# Reading a Nanobody Interface, One Mutant at a Time

Our target was a 2'-5' RNA ligase family protein from Coprobacillaceae, possibly a single domain of it. Our binder was a nanobody of 120 residues, numbered sequentially along the chain rather than by an antibody scheme. Every structure was modelled, and every effect on binding was calculated; nothing here was measured at the bench.

Target sequence: MYHLSLYFDEKTTKQLQTYQIHLSQSLKPTVHLTLIRFDSHHLDWIIQELDNLLKEYRIFELYFVSLGSLQAKHLFIQPVYHASLHDLMKKIDLIIKCDPSVHLSSYYQFLNWLPHVTIARNQNRQQITQNFSLLNQQFKPFKGKVTQIRLTHLQPYQEIKVWNLR

Starting binder sequence: QVQLQESGGGLVQPGGSLRLSCAASGSTSPPYAMGWYRQDPGKGRELVALINNRGRTLYAGSVKGRFTISRDNAKNTVYLEMSSLKPEDTAVYYCNAVQSSGRYSSENFWGQGTQVTVSS

The predicted pose of the binder on its target:
Amino acid sequence: MYHLSLYFDEKTTKQLQTYQIHLSQSLKPTVHLTLIRFDSHHLDWIIQELDNLLKEYRIFELYFVSLGSLQAKHLFIQPVYHASLHDLMKKIDLIIKCDPSVHLSSYYQFLNWLPHVTIARNQNRQQITQNFSLLNQQFKPFKGKVTQIRLTHLQPYQEIKVWNLR
Amino acid sequence: QVQLQESGGGLVQPGGSLRLSCAASGSTSPPYAMGWYRQDPGKGRELVALINNRGRTLYAGSVKGRFTISRDNAKNTVYLEMSSLKPEDTAVYYCNAVQSSGRYSSENFWGQGTQVTVSS
């Protein structure tokens, strides 16, 4: 299973990590926004297409505006679904749709995808209520910078390709 | 909506050659990628070859070295030159195009299929 994810500058990373630490969470990999999870029998072709797209891709901002819960088990911080994020996802979707061996979960299908940065996992409903209340006292919307995109494998963990945005 | 018109299928002897053609129409911009898939009865479609709008190609391992995909962007047409054909290549061959939708994610468009039969 491969993951393609956004990573942030040091300031944004620290700010997002503060919320994880406040909830006594230590999540790995570090704070990130997953664009897509997939498998493929043609990964080399996908990497070459992603390289053509991403090797000169510009740094862009996200505006983190809300707290949310996914399936009453995970807490996350959510950005505005800005045109820059939408445009990136359309370009990635075109590449992925060319490879019929790709399996894509419904959560990462273009119209079903909810961009988010997870700050707590595996919570029960009481924990969600308590932790949301705690975060709501401190959360203020903030801008973050996307500076890197990574393609990773999780089992075993391996960074396959890293693109530093310009 | 993209419409795909296939031609070139037929019956051929083992070791023979065929050329498949597929023309795309119904869109003002060329598809991002075009390709060929094939299907045995009762199974899903499998990739044979694809070519994107920059000329990058991908082949199934079973056809690499024997089949060549090419594209004429001016005609929005994709070709599959098949040589050294084997009985295992017998299938319905479907043309495919990948296009960005204005309202939705990228879409796959399919032709109706053309039969290729390789028999001794």

Let me orient you. In its modelled pose, the starting nanobody sat mainly on two stretches of target helix, one running from Trp45 to Asn52 and the other from Lys90 to Cys98, with loop residues such as His42, Pro100 and Phe110 at the edges.

From CDR1, the binder's Tyr32 hydrogen-bonded to target Glu49 and packed against Leu94 and Cys98. From CDR2, Arg56 formed a salt bridge with Glu49 and a hydrogen bond to Gln48, while Leu50 and Leu58 covered Trp45. From CDR3, Ser106 hydrogen-bonded to Asp93, and Tyr104 rested on Leu111.

Each mutant was built on the best design so far, which I will call the parent sequence. Try to guess each outcome as we go.

## 1. Ala33→Gly / Leu50→Tyr / Arg56→Lys

Ala33→Gly / Leu50→Tyr / Arg56→Lys was predicted to leave the binder a far weaker binder, so the parent sequence stayed. In the parent, Leu50 packed on target Trp45 and Cys98, Arg56 bonded to Gln48 and Glu49, and Ala33 only grazed Cys98. The model could not place the mutant reliably. Lys56 kept the positive charge, so the bulkier, more polar Tyr50 may have been part of the trouble, though the three substitutions were never separated.

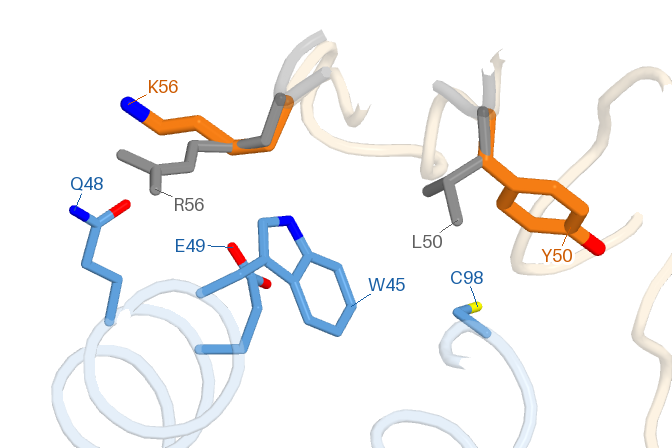
Close-up of Arg56→Lys and Leu50→Tyr, with old side chains in gray, new ones in orange, and target residues Trp45, Gln48, Glu49 and Cys98 in blue. In every panel, a dashed line is a polar contact in that particular model; the description keeps to bonds found in a majority of the models.

## 2. Asn52→Arg / Leu58→Arg / Tyr104→Phe / Asn108→Ser

With Asn52→Arg / Leu58→Arg / Tyr104→Phe / Asn108→Ser in place, the binder was predicted to underperform the parent sequence, which we kept. Asn52 had hydrogen-bonded to target Glu49, Leu58 had packed on His42 and Trp45, and Tyr104 had rested on Leu111. Asn108 had made only slight contact with Lys97. No dependable pose emerged for the mutant. One plausible reason is that Arg58 put a charge where a greasy side chain had been packing.

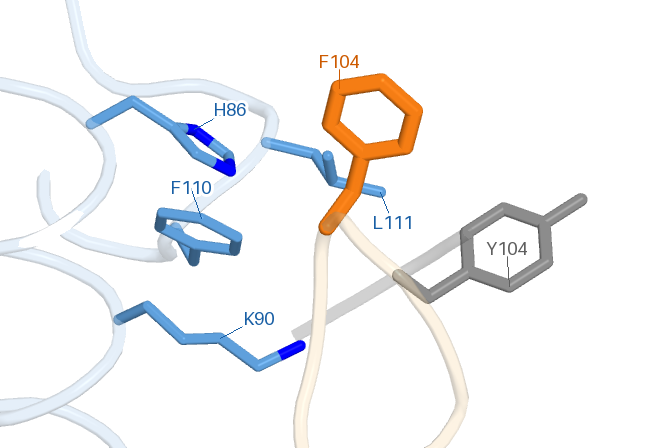
Close-up of Tyr104→Phe, with target residues His86, Lys90, Phe110 and Leu111.

## 3. Leu58→Val / Arg103→Lys / Tyr104→Phe

After Leu58→Val / Arg103→Lys / Tyr104→Phe, the binder was predicted to bind far more loosely, and the parent sequence stood. These were conservative changes. Val58 was still greasy, only smaller than the Leu that had packed on target His42 and Trp45. Lys103 kept its charge at a spot that scarcely met Leu111, and Phe104 lost only a hydroxyl. With no trustworthy pose for the mutant, the parent's contacts don't explain so large a drop.

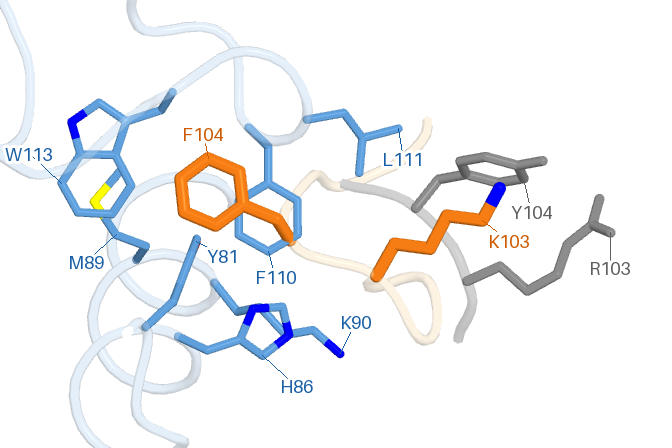
Close-up of Tyr104→Phe and Arg103→Lys, the variant laid onto the earlier design's pose, with target residues Tyr81, His86, Met89, Lys90, Phe110, Leu111 and Trp113.

## 4. Leu58→Ile / Tyr104→Gly / Ser106→Ala

Leu58→Ile / Tyr104→Gly / Ser106→Ala was predicted to leave the binder a stronger binder, and it became the new parent sequence. Ile58 still packed on target Trp45 but let go of His42. Gly104 gave up Leu111, and neighboring Ser105 lost Phe110. Ala106 lost its side-chain hydrogen bond to Asp93, yet its backbone bonded to both Asp93 and Lys97, and it still packed on Asp93, Leu94 and Lys97. The binder's Asn52 also gained packing on Trp45. Perhaps the small residues let CDR3 settle closer, but the gain belongs to the set.

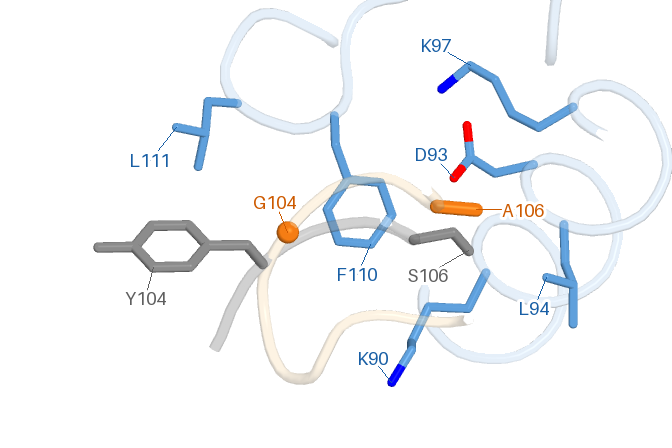
Close-up of Ser106→Ala and Tyr104→Gly, with target residues Lys90, Asp93, Leu94, Lys97, Phe110 and Leu111.

## 5. Tyr32→Ala / Ile58→Phe / Val98→Leu / Asn108→Asp

With Tyr32→Ala / Ile58→Phe / Val98→Leu / Asn108→Asp in place, the binder was predicted to underperform the parent sequence by a wide margin, so we went back to that parent. There, Tyr32 bonded to target Glu49 and packed on Leu94 and Cys98, Ile58 covered Trp45, and Val98 met Lys97 and Cys98. The Asn108 side chain bonded to the backbone of Lys97 and packed on Pro100. The mutant's pose was unreliable. Ala32 had neither ring nor hydroxyl to replace Tyr32's contacts, a likely contributor.

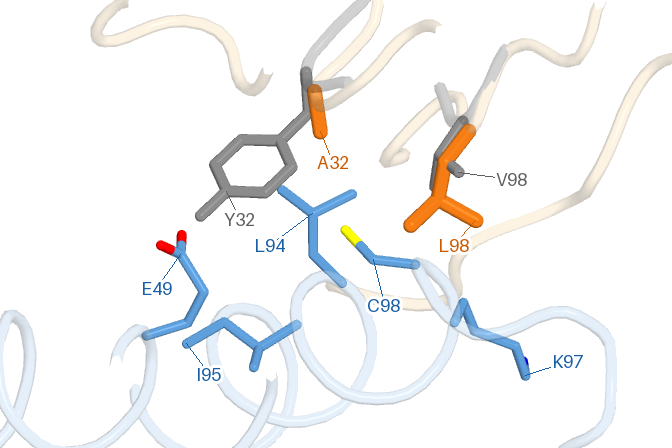
Close-up of Val98→Leu and Tyr32→Ala, the variant laid onto the earlier design's pose, with target residues Glu49, Leu94, Ile95, Lys97 and Cys98.

## 6. Leu50→Phe / Ser100→Thr / Ser101→Asp

After Leu50→Phe / Ser100→Thr / Ser101→Asp, the binder was predicted to bind far more loosely, and the parent sequence carried on. In it, Leu50 packed on target Trp45, Ser100 on Leu94, and Ser101 sat lightly near Lys90. An acid near that lysine looks reasonable on charge alone, so charge doesn't account for the result. Phe50 may have been too large for the space Leu50 filled, but without a credible pose that remains a guess.

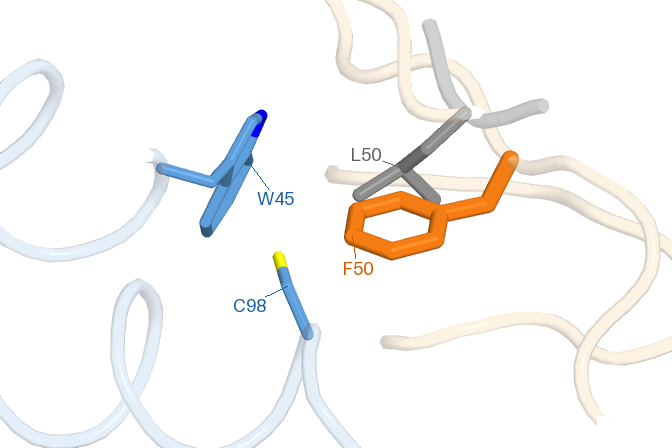
Close-up of Leu50→Phe, with target residues Trp45 and Cys98.

## 7. Tyr32→Trp / Leu50→Phe / Asn52→His / Asn108→Thr

Tyr32→Trp / Leu50→Phe / Asn52→His / Asn108→Thr was predicted to leave the binder a far weaker binder, and the parent sequence was retained. There, both Tyr32 and Asn52 hydrogen-bonded to target Glu49, Leu50 packed on Trp45, and Asn108 held the backbone of Lys97. All four positions changed at once, and the model offered no settled pose. Replacing both of Glu49's hydrogen-bonding partners from this pair may have mattered, but this mutant can't apportion the loss.

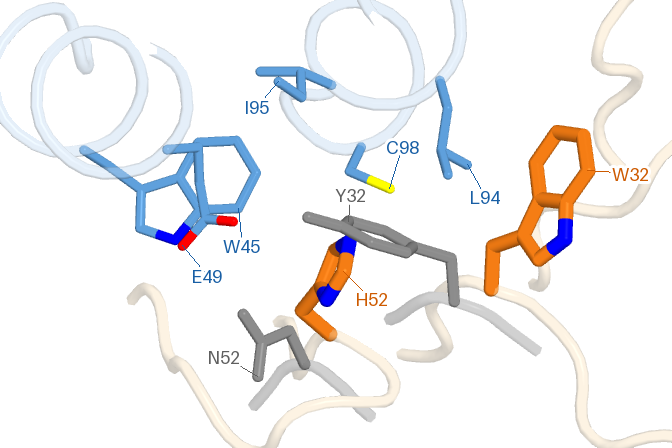
Close-up of Tyr32→Trp and Asn52→His, with target residues Trp45, Glu49, Leu94, Ile95 and Cys98.

## 8. Arg54→Phe / Ile58→Val / Gly102→Arg / Gly104→Arg

With Arg54→Phe / Ile58→Val / Gly102→Arg / Gly104→Arg in place, the binder was predicted to underperform the parent sequence by a large margin, leaving that parent unchanged. Its Gly102 backbone had bonded to target Lys90, and Ile58 had packed on Trp45. Arg54 and Gly104 had only skimmed Asn52 and Phe110. The mutant's placement was uncertain. Arg102 brought a positive charge close to positively charged Lys90, which probably did not help.

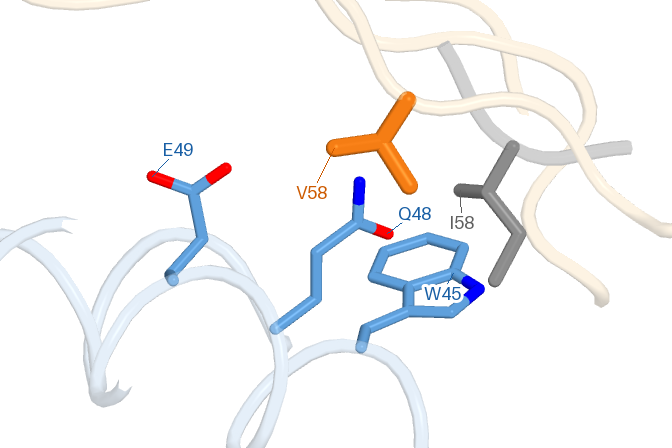
Close-up of Ile58→Val, with target residues Trp45, Gln48 and Glu49.

## 9. Tyr32→Trp

After Tyr32→Trp, the binder was predicted to bind far more loosely, so the parent sequence kept its Tyr32. This time there was a single substitution to examine. Tyr32 had combined a hydrogen bond to target Glu49 with packing on Leu94 and Cys98. Trp32 was still aromatic, but larger and without the hydroxyl, which may be why no dependable pose was found. Aromaticity alone evidently did not satisfy the model here.

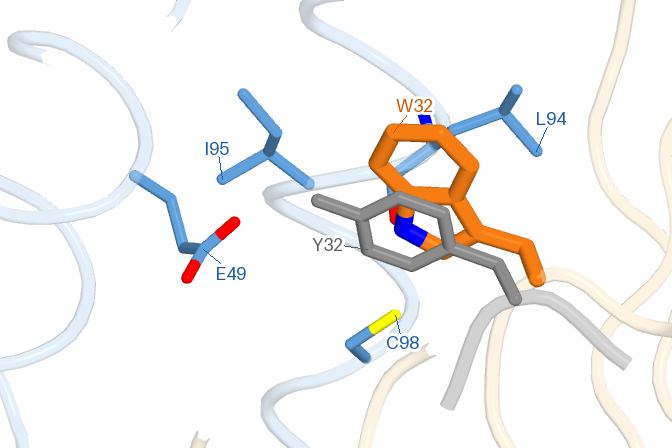
Close-up of Tyr32→Trp, with target residues Glu49, Leu94, Ile95 and Cys98.

## 10. Asn108→His

Asn108→His was predicted to leave the binder a stronger binder, and this mutant became the new parent sequence. Again, one substitution carried the whole effect. The His108 side chain kept the hydrogen bond to the backbone of target Lys97 but lost Asn108's packing on Pro100. On paper that is a net loss of contact, so the listed contacts show what was preserved without explaining the improvement.

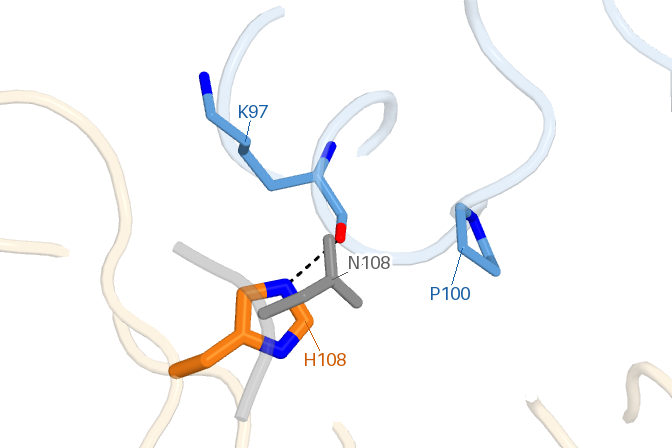
Close-up of Asn108→His, with target residues Lys97 and Pro100.

## 11. Tyr32→Asn / Arg54→Glu / Ile58→Met / Ser101→Asp

With Tyr32→Asn / Arg54→Glu / Ile58→Met / Ser101→Asp in place, the binder was predicted to fall far short of the parent sequence, which stayed put. Here the mutant's pose could be read. Asn32 still packed on target Leu94 but lost the bond to Glu49 and the contact with Cys98. Met58 kept His42 and Trp45 but lost Asp99, and Glu54 met Asn52 only faintly. Asp101 found no lasting partner. Losing Tyr32's ring and hydroxyl probably contributed, though four changes were made together.

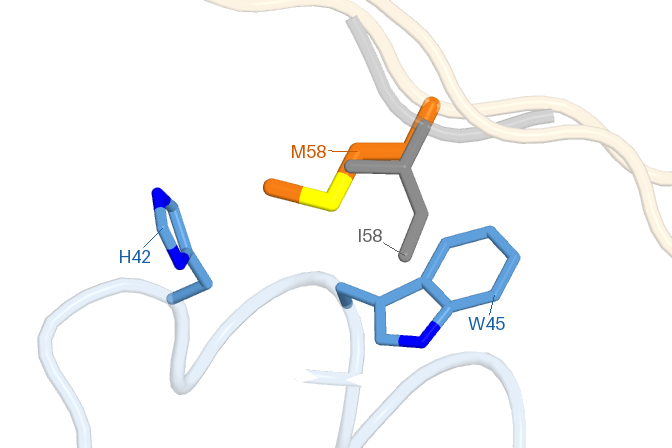
Close-up of Ile58→Met, the old binder laid onto the new pose, with target residues His42 and Trp45.

## 12. Ser100→Tyr / Ser101→Arg / Gly102→Asp

After Ser100→Tyr / Ser101→Arg / Gly102→Asp, the binder was predicted to bind more loosely, and the parent sequence remained in use. Tyr100 looked productive: its side chain bonded to the backbone of target Lys90 and Lys91 and packed on Lys90 and Leu94. Against that, Asp102 lost Gly102's backbone bond to Lys90, Arg101 made no lasting contact, and Ser105 lost its bond to Asp93. The new contacts perhaps didn't repay the ones given up.

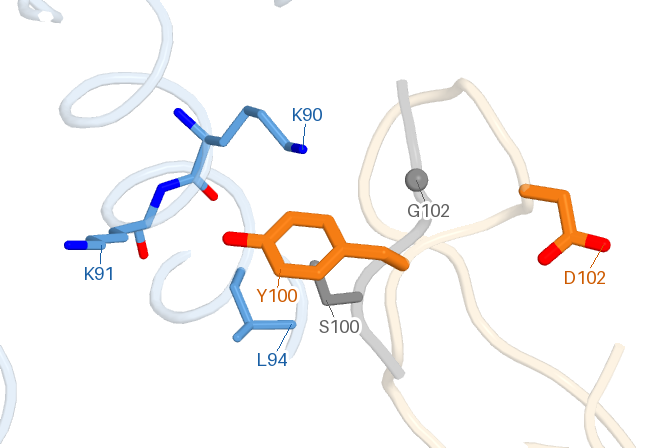
Close-up of Ser100→Tyr and Gly102→Asp, with target residues Lys90, Lys91 and Leu94.

## 13. Tyr32→Glu / Arg54→Ile / Thr57→Val / Ser101→Phe

Tyr32→Glu / Arg54→Ile / Thr57→Val / Ser101→Phe was predicted to leave the binder a far weaker binder, so we returned to the parent sequence. In that parent, Tyr32 bonded to target Glu49, Arg54 packed on Asn52, and Thr57 and Ser101 lightly met Trp45 and Lys90. The mutant gave no convincing pose. Glu32 would have faced Glu49 with a like charge, a plausible source of repulsion.

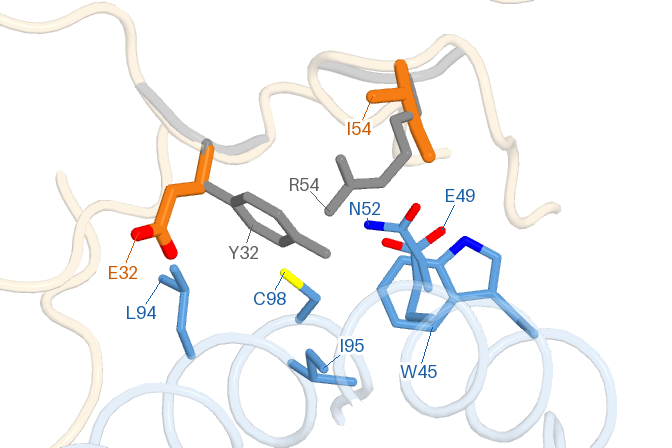
Close-up of Tyr32→Glu and Arg54→Ile, the variant laid onto the earlier design's pose, with target residues Trp45, Glu49, Asn52, Leu94, Ile95 and Cys98.

## 14. Thr57→Ile / Ser100→Lys / Ser105→Trp / Ala106→Tyr

With Thr57→Ile / Ser100→Lys / Ser105→Trp / Ala106→Tyr in place, the binder was predicted to underperform the parent sequence heavily, and it was set aside. The parent's Ser105 had hydrogen-bonded to target Asp93 and Lys97. Ala106 had bonded to Asp93 through its backbone while packing on Leu94 and Lys97. Two large aromatic residues replaced these small ones, and crowding is a reasonable suspicion, but the modelled pose was too uncertain to show it.

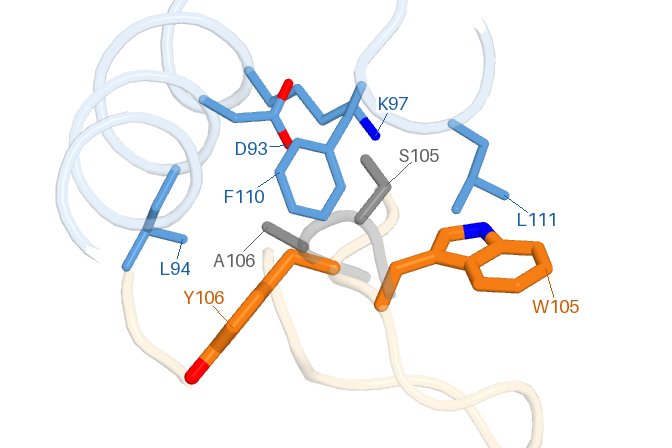
Close-up of Ser105→Trp and Ala106→Tyr, with target residues Asp93, Leu94, Lys97, Phe110 and Leu111.

## 15. Asn52→Ser / Asn53→Ile / Arg54→Leu / Ser105→Gly

After Asn52→Ser / Asn53→Ile / Arg54→Leu / Ser105→Gly, the binder was predicted to bind tighter, and it replaced the parent sequence. Ser52 kept the hydrogen bond to target Glu49 but gave up packing on Trp45. Leu54 still packed on the target's own Asn52, and Ile53 touched nothing lasting. Gly105 lost Ser105's bonds to Asp93 and Lys97. Elsewhere, Tyr32 gained Ile95, Ala33 gained Cys98, and Leu50 exchanged Cys98 for Trp45. Those gains may have outweighed the lost bonds, but the credit is shared.

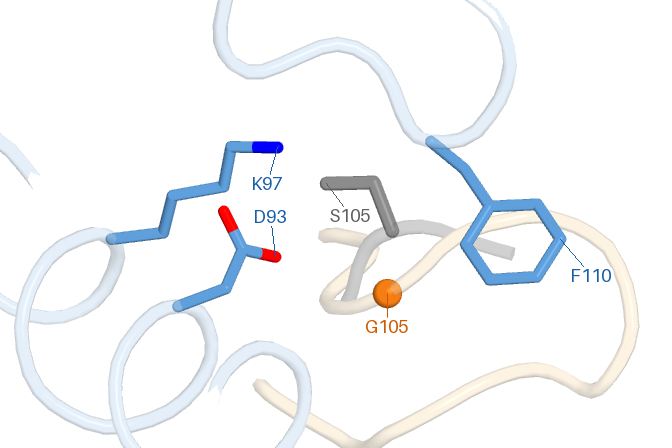
Close-up of Ser105→Gly, with target residues Asp93, Lys97 and Phe110.

## 16. Ala106→Asn

Ala106→Asn was predicted to leave the binder a far weaker binder, so the parent sequence kept Ala106. This single substitution shifted the entire pose. Asn106 bonded through its side chain to the backbone of target Lys97, but the backbone bond to Asp93 and the packing on Asp93 and Leu94 disappeared. Tyr32 also lost its bond to Glu49, and Tyr37 lost Pro100. The larger, polar side chain probably could not sit where Ala106 had.

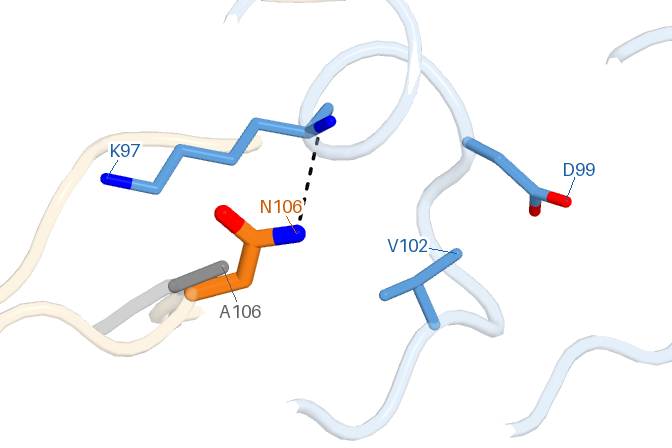
Close-up of Ala106→Asn, the old binder laid onto the new pose, with target residues Lys97, Asp99 and Val102.

## 17. Ser52→Asn / Arg56→Tyr / Thr57→Pro / Gly104→Ala

With Ser52→Asn / Arg56→Tyr / Thr57→Pro / Gly104→Ala in place, the binder was predicted to trail the parent sequence by a wide margin, and that parent stayed. Asn52 kept its bond to target Glu49 and even packed on it. Tyr56 kept the backbone bond to Trp45, but the salt bridge with Glu49 and the hydrogen bond to Gln48 were gone. Pro57 and Ala104 made only light contacts, as their predecessors had. Losing Arg56's positive charge opposite Glu49 is the likeliest reason, though not an isolated one.

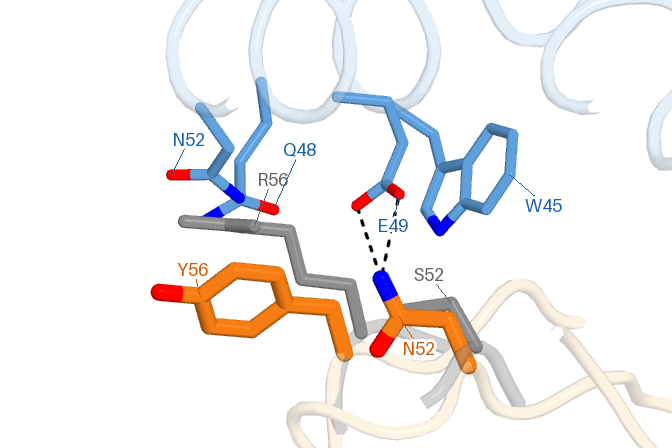
Close-up of Arg56→Tyr and Ser52→Asn, with target residues Trp45, Gln48, Glu49 and Asn52.

## 18. Gly105→Asp

After Gly105→Asp, the binder was predicted to bind about as before, so the parent sequence was not replaced. Gly105 had only brushed target Asp93, whereas Asp105 packed on Phe110. That extra contact may have been offset by placing a negative charge near Asp93.

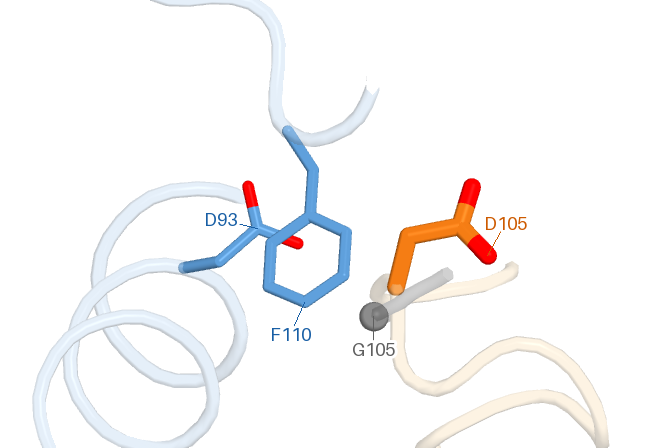
Close-up of Gly105→Asp, with target residues Asp93 and Phe110.

## The best design, and what this target wants

The overall best was the mutant carrying Asn52→Ser / Asn53→Ile / Arg54→Leu / Ser105→Gly on top of the earlier gains. It was predicted to bind far better than the starting nanobody, with a confidently modelled interface.

Final binder sequence: QVQLQESGGGLVQPGGSLRLSCAASGSTSPPYAMGWYRQDPGKGRELVALISILGRTIYAGSVKGRFTISRDNAKNTVYLEMSSLKPEDTAVYYCNAVQSSGRGGAEHFWGQGTQVTVSS

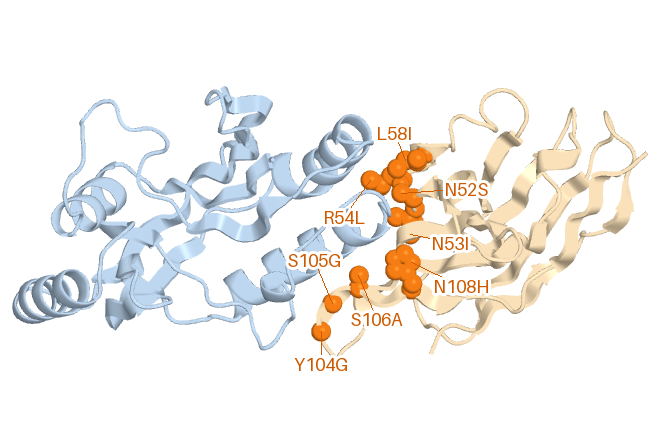
The whole final complex, with the target in pale blue, the binder in pale orange, and the side chains that differ from the start as orange spheres.

What did the predictions favor? First, satisfy target Glu49. Tyr32 did so while its ring packed on the helix around Leu94, Ile95 and Cys98. Trp32 failed alone, and Ala, Asn and Glu failed in combinations, so Tyr32 is the position to protect. Arg56 supplied the matching positive charge; Lys and Tyr there appeared only in losing sets. At position 52, small polar Asn or Ser served well, while Arg and His came with losses.

Second, cover Trp45 with compact, greasy side chains. Leu50 was never successfully replaced, with Phe and Tyr both tried in combination. Position 58 accepted Leu or Ile, while Val, Phe, Met and Arg all sat in losing sets. Leu54 suited the edge near target Asn52 in the final design, but its own contribution is unknown.

Third, keep CDR3 small where it meets Asp93 and Lys97. Ala106 offered its backbone to Asp93, and Asn106 alone upset the pose. Position 105 tolerated Gly or Asp about equally, while a bulky Trp there failed in company. His108, bonded to the backbone of Lys97, was the clearest single gain, even if its contacts don't say why.

Finally, avoid placing acids against Glu49 or extra positive charge beside Lys90, and don't count contacts alone: Tyr100 made several new ones in a mutant that was still predicted to be weaker.